The target is a universal stress protein from Spirosoma.

Target sequence: MAFQNILMAVDASPYSLKSTQAGFDLARSCGADVTLIYVIDPVLEMGNIDGGEFPDQARQRERAAGQTLLDNLKQSAGSGLTVQTLMPEGKPEETILAAVEDAGADLLVIGTHDRSGLLHLLQGSMTDYVLRHSKVPVLVVPTHLQD

Starting minibinder sequence: SEEEKEEEEMEKALKRVYRILKGISKKPIEEESFGDFRAYRAGNLFLFFHKPTGRVFLRLSSDGDDDFNLLNIPLETTEESIESMIRFLEERSR

Computed backbone of the complex, before any changes:
Amino acid sequence: MAFQNILMAVDASPYSLKSTQAGFDLARSCGADVTLIYVIDPVLEMGNIDGGEFPDQARQRERAAGQTLLDNLKQSAGSGLTVQTLMPEGKPEETILAAVEDAGADLLVIGTHDRSGLLHLLQGSMTDYVLRHSKVPVLVVPTHLQD
Amino acid sequence: SEEEKEEEEMEKALKRVYRILKGISKKPIEEESFGDFRAYRAGNLFLFFHKPTGRVFLRLSSDGDDDFNLLNIPLETTEESIESMIRFLEERSR
């Protein structure tokens, strides 16, 4: 049986559209349901205290950005896919893997900006952590920053 | 030999994915090696095997496009799932 439940991890980067589109295309071809996950990392959202930004303001801004992204991506999927969205808080790699298990996903899609080559893919990144610990296949969609 | 049999057992996951790729691909498949990797190339679709870890990957490389796709394939992945992914990647390789 082909994939039935695809979990896709997304972020606020302008390249999430490309990785999500690949995941949507695959879901359509398999007749799979999709869950989009945007993880709020409390450590990364502490804000800039020296610049007068408090952690609550930074976290609220990140949540607003995440919700807008998830709404837009879900709308872009069209009526041919069943799409759900999640925005949990936690350490990204651990939270994503827990969501795979909880949602009963049989494929995980993640994007990465890492282009350091095949050898570097197996060392020391969040992507490498996910690849080492995932019990399901992982589709990694590398993207480039290009002007 | 026993060494050949042991090597073939370590490569069992690779052979499974390769068989499916060969059955689907209409392009010639070329074998390459670099460092700890063995690679099989069908046009811009690559099947990689990392010898030290036994990990198997599929990667689609696109000319003039910044996107690559890489699929890590755990041992317990069903043949139907592998076939679906390879067909999806082959469609995009055209």
């Amino acid at each position: 049986m082909a994939f039935q439940n695809i979990l896709m991890a997304v972020d606020a980067s302008p390249y999430s559209l490309k990785s999500t589109q690949a995941g949507f295309d695959l879901a359509r071809s398999c007749g799979a349901d999709v869950t989009l996950i945007y993880v709020i990392d409390p450590v990364l959202e502490m804000g800039n205290i020296d610049g007068g930004e408090f952690p609550d303001q930074a976290r609220q801004r990140e949540r607003a950005a995440g919700q807008t992204l998830l709404d837009n991506l879900k709308q872009s999927a069209g009526s041919g896919l069943t799409v759900q969205t999640l925005m949990p808080e936690g350490k990204p790699e651990e939270t994503i893997l827990a969501a795979v298990e909880d949602a009963g996903a049989d494929l995980l899609v993640i994007g990465t900006h890492d282009r350091s080559g095949l050898l570097h893919l197996l060392q020391g990144s969040m992507t490498d952590y996910v690849l080492r610990h995932s019990k399901v296949p992982v589709l990694v969609v590398p993207t480039h920053l290009q002007d | 030999s026993e060494e050949e049999k042991e090597e073939e057992e370590m490569e069992k996951a690779l052979k499974r994915v390769y068989r499916i790729l060969k059955g689907i691909s209409k392009k010639p498949i070329e074998e390459e090696s670099f460092g700890d990797f063995r690679a099989y190339r069908a046009g811009n679709l690559f099947l990689f095997f990392h010898k030290p870890t036994g990990r198997v990957f599929l990667r689609l490389s696109s000319d003039g496009d910044d996107d690559f796709n890489l699929l890590n394939i755990p041992l317990e992945t069903t043949e139907e799932s592998i076939e679906s992914m390879i067909r999806f990647l082959e469609e995009r390789s055209r």

All structures and binding effects here are model predictions, and experiments might show something different.

## Design 1: F34Y and E76I

What do F34Y and E76I do to binding? The binder's Phe34, on its first strand, has no consistent target contact, and its loop residue Glu76 only grazes the target's Lys135.

Prediction: The design performs about as well in silico as the starting sequence, which remains the parent. Tyr34 finds no partner, and Ile76 still just brushes Lys135.

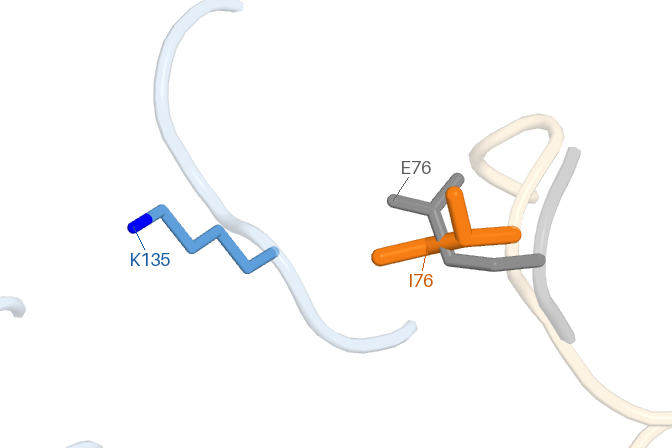
E76I near the target's Lys135, with the old side chain in gray, the new one in orange and the target in blue. Here and below, any dashes link polar atoms that lie close in one sampled model; the text counts only contacts that most of the models share.

## Design 2: H50Y and N69F

Do aromatic replacements, H50Y and N69F, suit the binder's sheet? His50 rests on the target's Leu122, while Asn69 skims its Leu139, Val140 and Pro142.

Prediction: The pair is predicted to stabilize the complex and enters the parent sequence. Tyr50 reaches the target's Leu119 as well as Leu122. Phe69 lies against Leu118, Leu121 and Pro142, and its backbone hydrogen-bonds with that of Val140. Both rings plausibly bury hydrophobic surface, though their contributions cannot be separated.

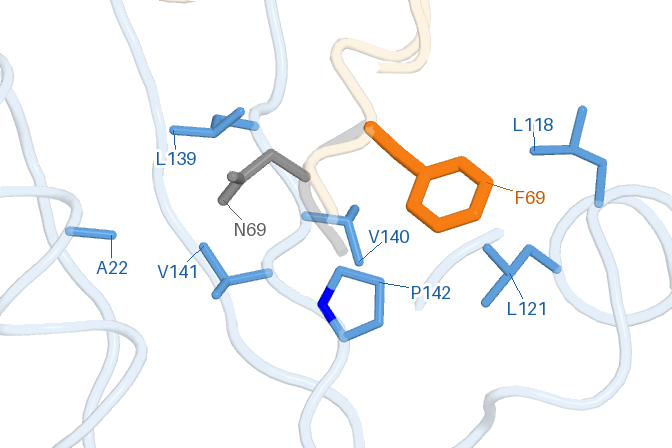
N69F among target residues including Leu118, Leu121, Val140 and Pro142.

## Design 3: D66R

What does reversing a charge with D66R do? The binder's Asp66 sits in a loop without a lasting target contact.

Prediction: Computed binding hardly changes, so the edit is dropped. Arg66 leans on the target's His144 and forms a backbone hydrogen bond there, with no evident payoff.

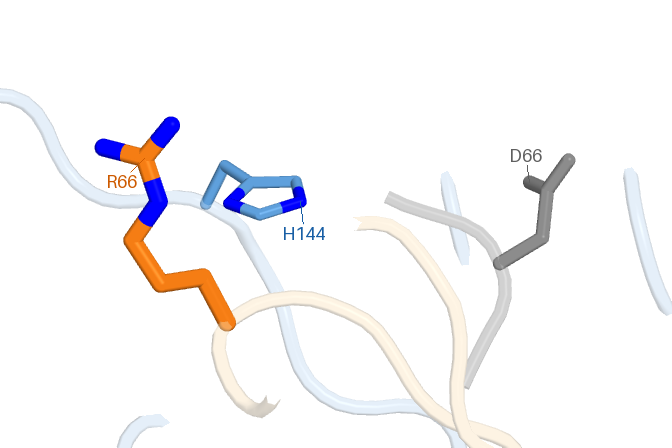
D66R beside the target's His144, with the old binder laid onto the new pose.

## Design 4: N72D and M85Y

How does the complex respond to N72D and M85Y? Asn72, on the binder's fifth strand, hydrogen-bonds to the target backbone at Leu131 and Ser134. Met85, on its second helix, nestles against the target's Phe3, Leu26 and Leu107.

Prediction: The design is predicted to bind far worse and is discarded. No reliable bound arrangement emerges. Aspartate cannot donate asparagine's side-chain hydrogen bonds, and a rigid tyrosine may not fit where methionine did. Either could be responsible.

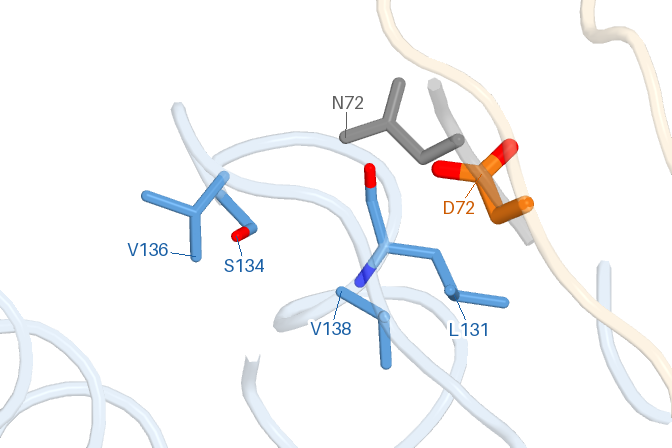
N72D with the target's Leu131, Ser134, Val136 and Val138.

## Design 5: L70M and T78Y

What about L70M with T78Y? The binder's Leu70, on the fifth strand, lightly touches the target's Leu107 and Pro137 through Leu139. Its loop residue Thr78 just reaches the target's Met1.

Prediction: These edits are predicted to destabilize the complex severely, and neither is kept. The binder's placement becomes uncertain, and the faint original contacts do not explain why.

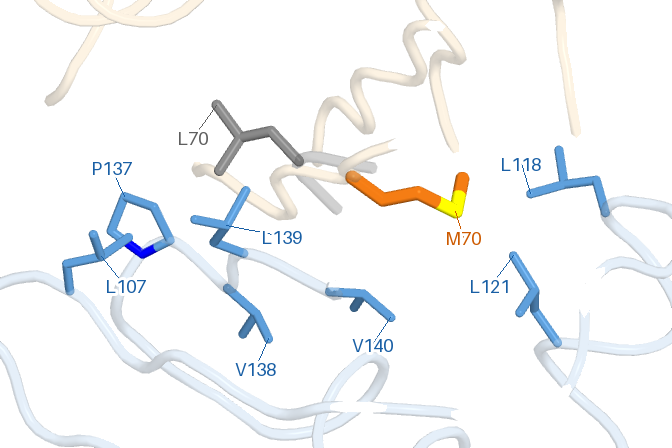
L70M near target residues including Leu107, Val138, Leu139 and Val140.

## Design 6: E80A and R92M

What happens when E80A and R92M remove charges from the binder's second helix? Glu80 touches the target's Met1 and Ala2 and hydrogen-bonds to their backbone. Arg92 forms a salt bridge with the target's Asp25.

Prediction: The design roughly ties with the parent sequence, which stays. Ala80 still touches Met1, while Met92 has no regular partner. The lost polar bonds apparently add little, perhaps because water competes for them.

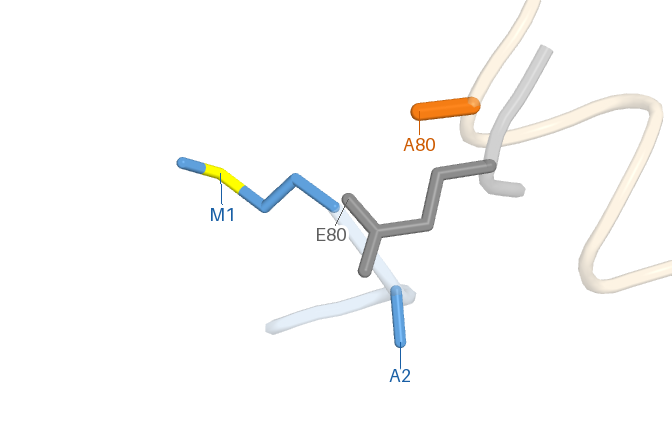
E80A next to the target's Met1 and Ala2.

## Design 7: N72S

How does a smaller polar residue fare in N72S? The binder's Asn72 contacts the target's Leu131 and bonds to the backbone there and at Ser134.

Prediction: Serine outperforms asparagine in silico and is carried forward. It gives up those contacts, and its backbone instead hydrogen-bonds with that of the target's Val138. A small, uncharged side chain may let the two strands pair more closely.

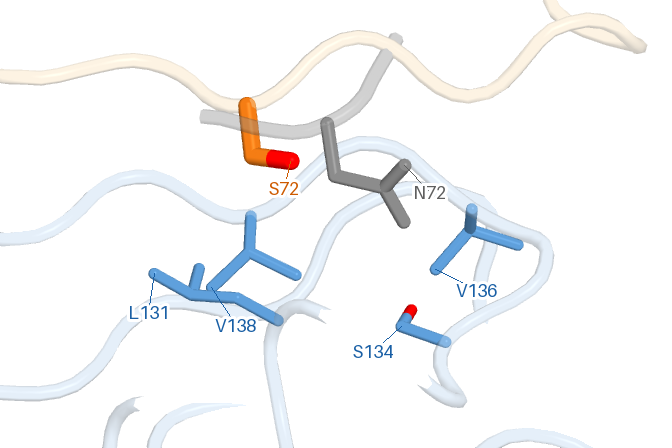
N72S alongside the target's Leu131, Ser134, Val136 and Val138.

## Design 8: D67I

What comes of trading charge for hydrophobic bulk with D67I? Asp67, in the loop before the binder's fifth strand, makes a salt bridge with the target's Lys18.

Prediction: The design is predicted to bind better and becomes the parent sequence. Ile67 settles against the target's Leu118, Leu121 and Pro142, with a backbone hydrogen bond to His144. Covering this oily patch probably outweighs the salt bridge. The binder's Arg55 also swaps a salt bridge with the target's Asp128 for hydrogen bonds to the backbone of Leu131 and Ser134.

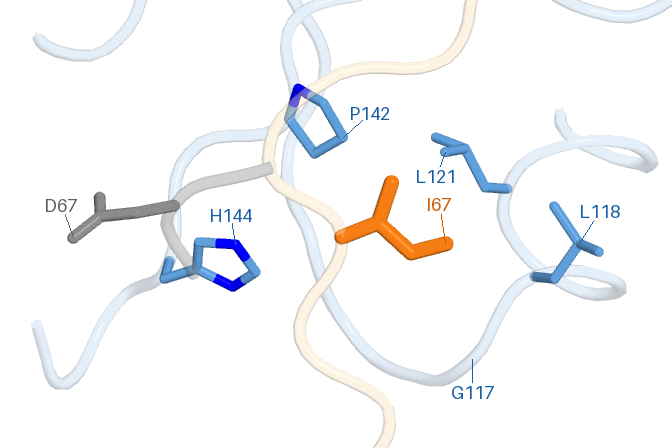
D67I near the target's Leu118, Leu121, Pro142 and His144, with the old binder laid onto the new pose.

## Design 9: D66R and L71F

What does D66R do alongside L71F? The binder's Asp66 now touches the target's His144 and lies near the like-charged Asp114. Leu71, on the fifth strand, contacts the target's Leu139.

Prediction: Together they are predicted to stabilize the complex, and both are retained. Arg66 forms a salt bridge with Asp114, while Phe71 spans the target's Leu26, Leu107 and Leu139. Fuller packing and relieved repulsion could both help. D66R alone made little difference earlier, but in a different parent sequence.

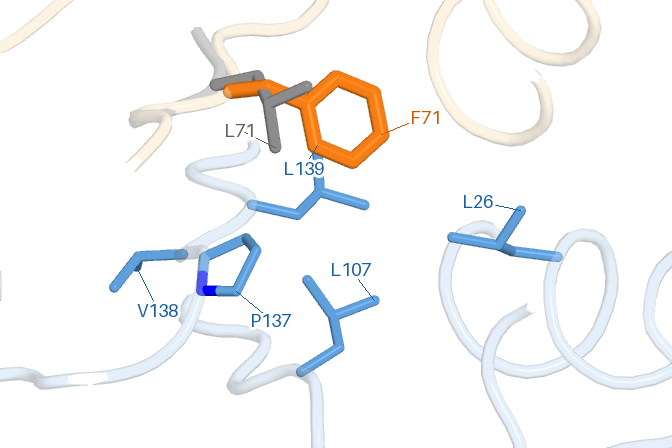
L71F with target residues including Leu26, Leu107 and Leu139.

## Design 10: S81D

How does S81D play out on the binder's second helix? Ser81 rests against the target's Phe3.

Prediction: Modelled stability is about the same, and serine stays. Asp81 keeps the contact and hydrogen-bonds to Phe3's backbone, but it also approaches the target's Asp106. The bond and the repulsion may cancel.

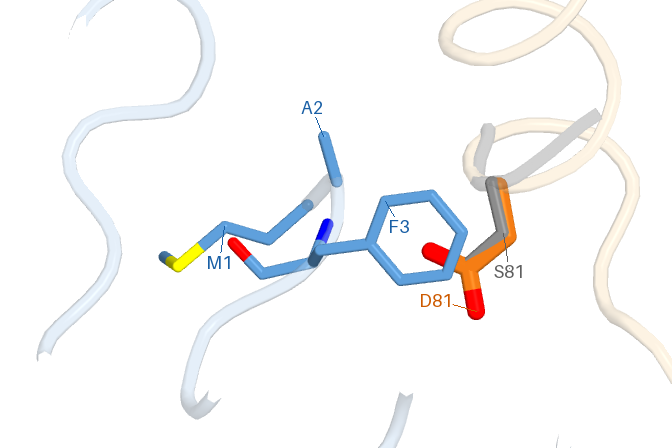
S81D beside the target's Met1, Ala2 and Phe3.

## Design 11: K5R and S33R

Do K5R and S33R affect binding? Neither Lys5, on the binder's first helix, nor Ser33, on its first strand, keeps contact with the target.

Prediction: The design matches the parent sequence in silico, more or less, and is not adopted. Neither arginine engages the target, which likely explains the result.

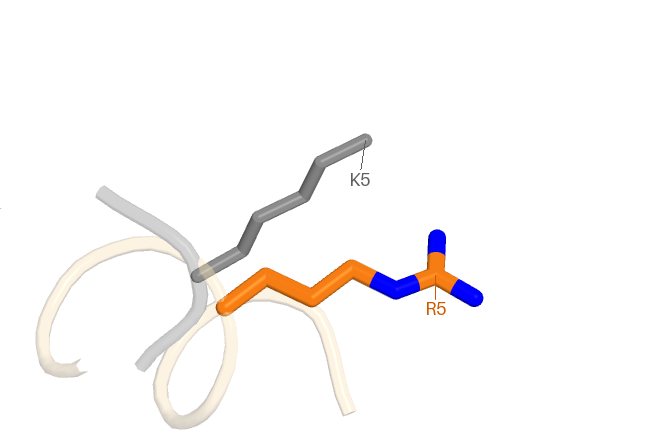
K5R, with no target residue close enough to be drawn.

## Design 12: R59N and R66N

What follows when R59N and R66N replace binder arginines? Arg59, on the fourth strand, grazes the target's Leu118. Arg66 pairs with the target's Asp114 and touches His144.

Prediction: Expected binding is essentially unchanged, so both arginines stay. Asn59 still grazes Leu118, and Asn66 loses its partners. The salt bridge seems dispensable, although new contacts from the binder's Asp65 to the target's Gly117 and Leu118 may compensate.

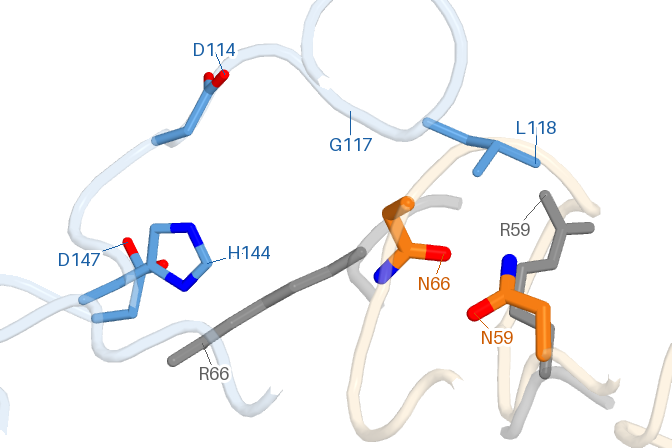
R66N and R59N near target residues including Asp114, Leu118 and His144.

## Design 13: R55Q

What is the effect of R55Q on the binder's fourth strand? Arg55 hydrogen-bonds to the target backbone at Leu131 and Ser134.

Prediction: Little separates the two in silico, and the parent sequence stands. Gln55 only brushes the target's Leu131 and Arg132. New packing by the binder's Phe37 and Tyr50 on the target's leucines may offset the lost bonds.

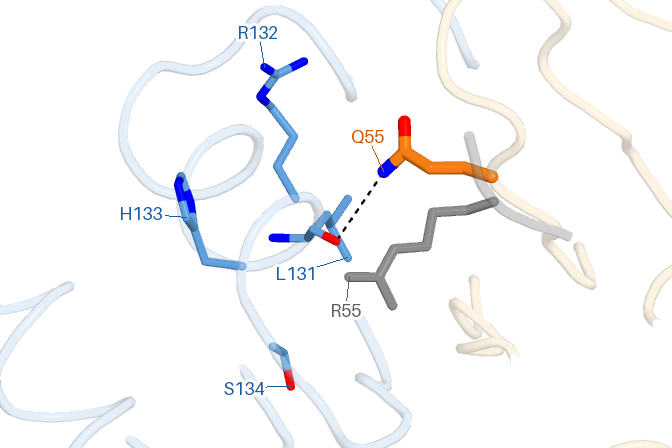
R55Q by the target's Leu131, Arg132, His133 and Ser134.

## Design 14: F48I and D65Q

How do F48I and D65Q compare with the parent sequence? Phe48, on the binder's third strand, sits on the target's Leu118, and the loop residue Asp65 skims the target's Gly117.

Prediction: The complex is predicted to be about as stable, and neither edit is kept. Gln65 makes no sustained contact. Ile48 still covers Leu118, suggesting that this position needs no ring.

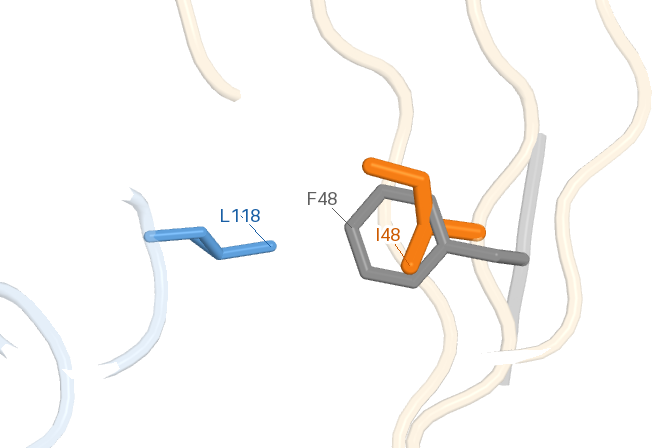
F48I against the target's Leu118.

## Design 15: L70M and P74G

What does L70M do when paired with P74G? The backbone of the binder's Leu70 hydrogen-bonds with that of the target's Val140. Pro74, in the following loop, lies across the target's Lys135, Val136 and Pro137.

Prediction: The design underperforms badly in silico and is set aside. Met70 keeps the backbone bond and touches the target's Leu118 and Val140, but Gly74 loses the proline's contacts. Lost packing and a floppier loop are plausible causes. However, both designs containing L70M fare poorly, so methionine may share the blame.

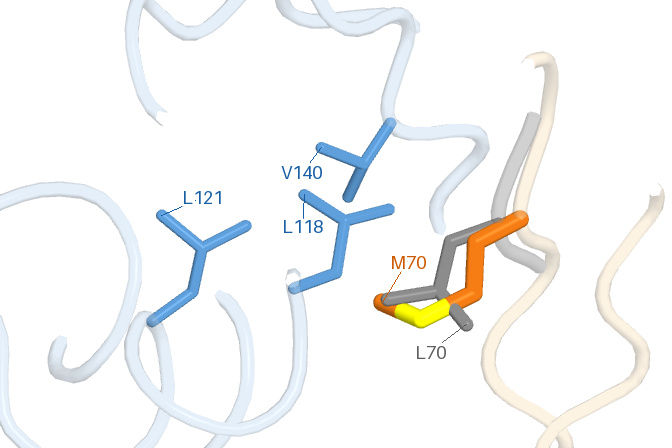
L70M with the target's Leu118, Leu121 and Val140.

## Design 16: R59I

What does R59I change on the binder's fourth strand? Arg59 makes only glancing contact with the target's Leu118.

Prediction: The edit is predicted to improve binding and is kept. Ile59 also just brushes Leu118, so its own contacts do not explain the gain. Elsewhere, the binder's Phe37 regains Leu118 and its Thr53 meets the target's Leu131 and Arg132. Isoleucine favors strands and may steady the sheet in a way arginine and asparagine do not.

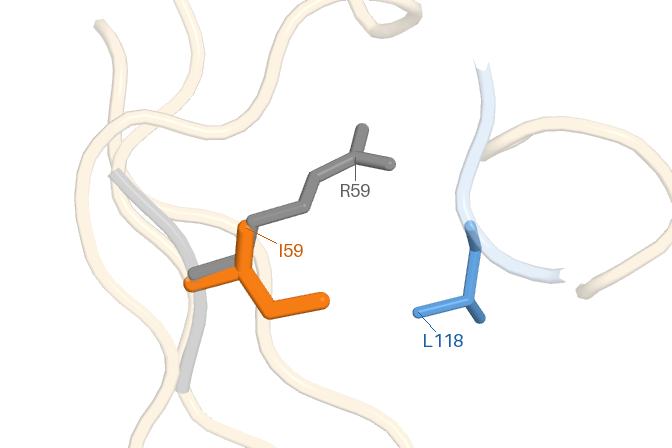
R59I near the target's Leu118.

## What this target wants

Design 16 is the best overall and is predicted to bind far better than the starting sequence. It carries H50Y, R59I, D66R, D67I, N69F, L71F and N72S.

Final sequence: SEEEKEEEEMEKALKRVYRILKGISKKPIEEESFGDFRAYRAGNLFLFFYKPTGRVFLILSSDGDRIFFLFSIPLETTEESIESMIRFLEERSR

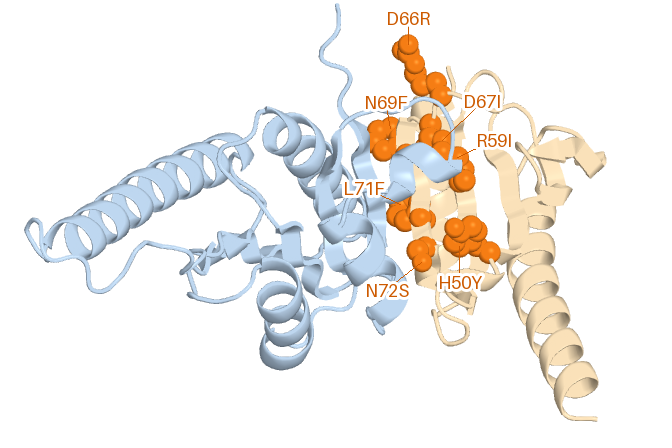
The final complex, with the target in pale blue, the binder in pale orange and side chains that differ from the start as orange spheres.

The predictions favor a binder strand that pairs with the target's own, with hydrophobic packing on either side. The binder's Leu70 and Ser72 make backbone bonds to the target's Val140 and Val138, and position 72 does best small and uncharged.

On one side, the target's Leu118, Leu121 and Leu122 favor nonpolar cover, supplied by the binder's Ile67 and its aromatic residues at 34, 37, 48, 50 and 57. Isoleucine also serves at 48 and is preferred at 59. Large hydrophobic side chains suit the rest of the site too: in the final model, the binder's Phe69, Phe71, Met85 and Phe88 cover target residues including Phe3, Leu26, Leu139 and Val141, while Pro74 rests on Lys135 through Pro137.

Salt bridges and side-chain hydrogen bonds from binder positions 55, 66, 80 and 92 appear to matter less. The predictions argue against a charge at 67, and strongly against N72D with M85Y and L70M with either T78Y or P74G, though none of these pairs reveals which edit does the damage.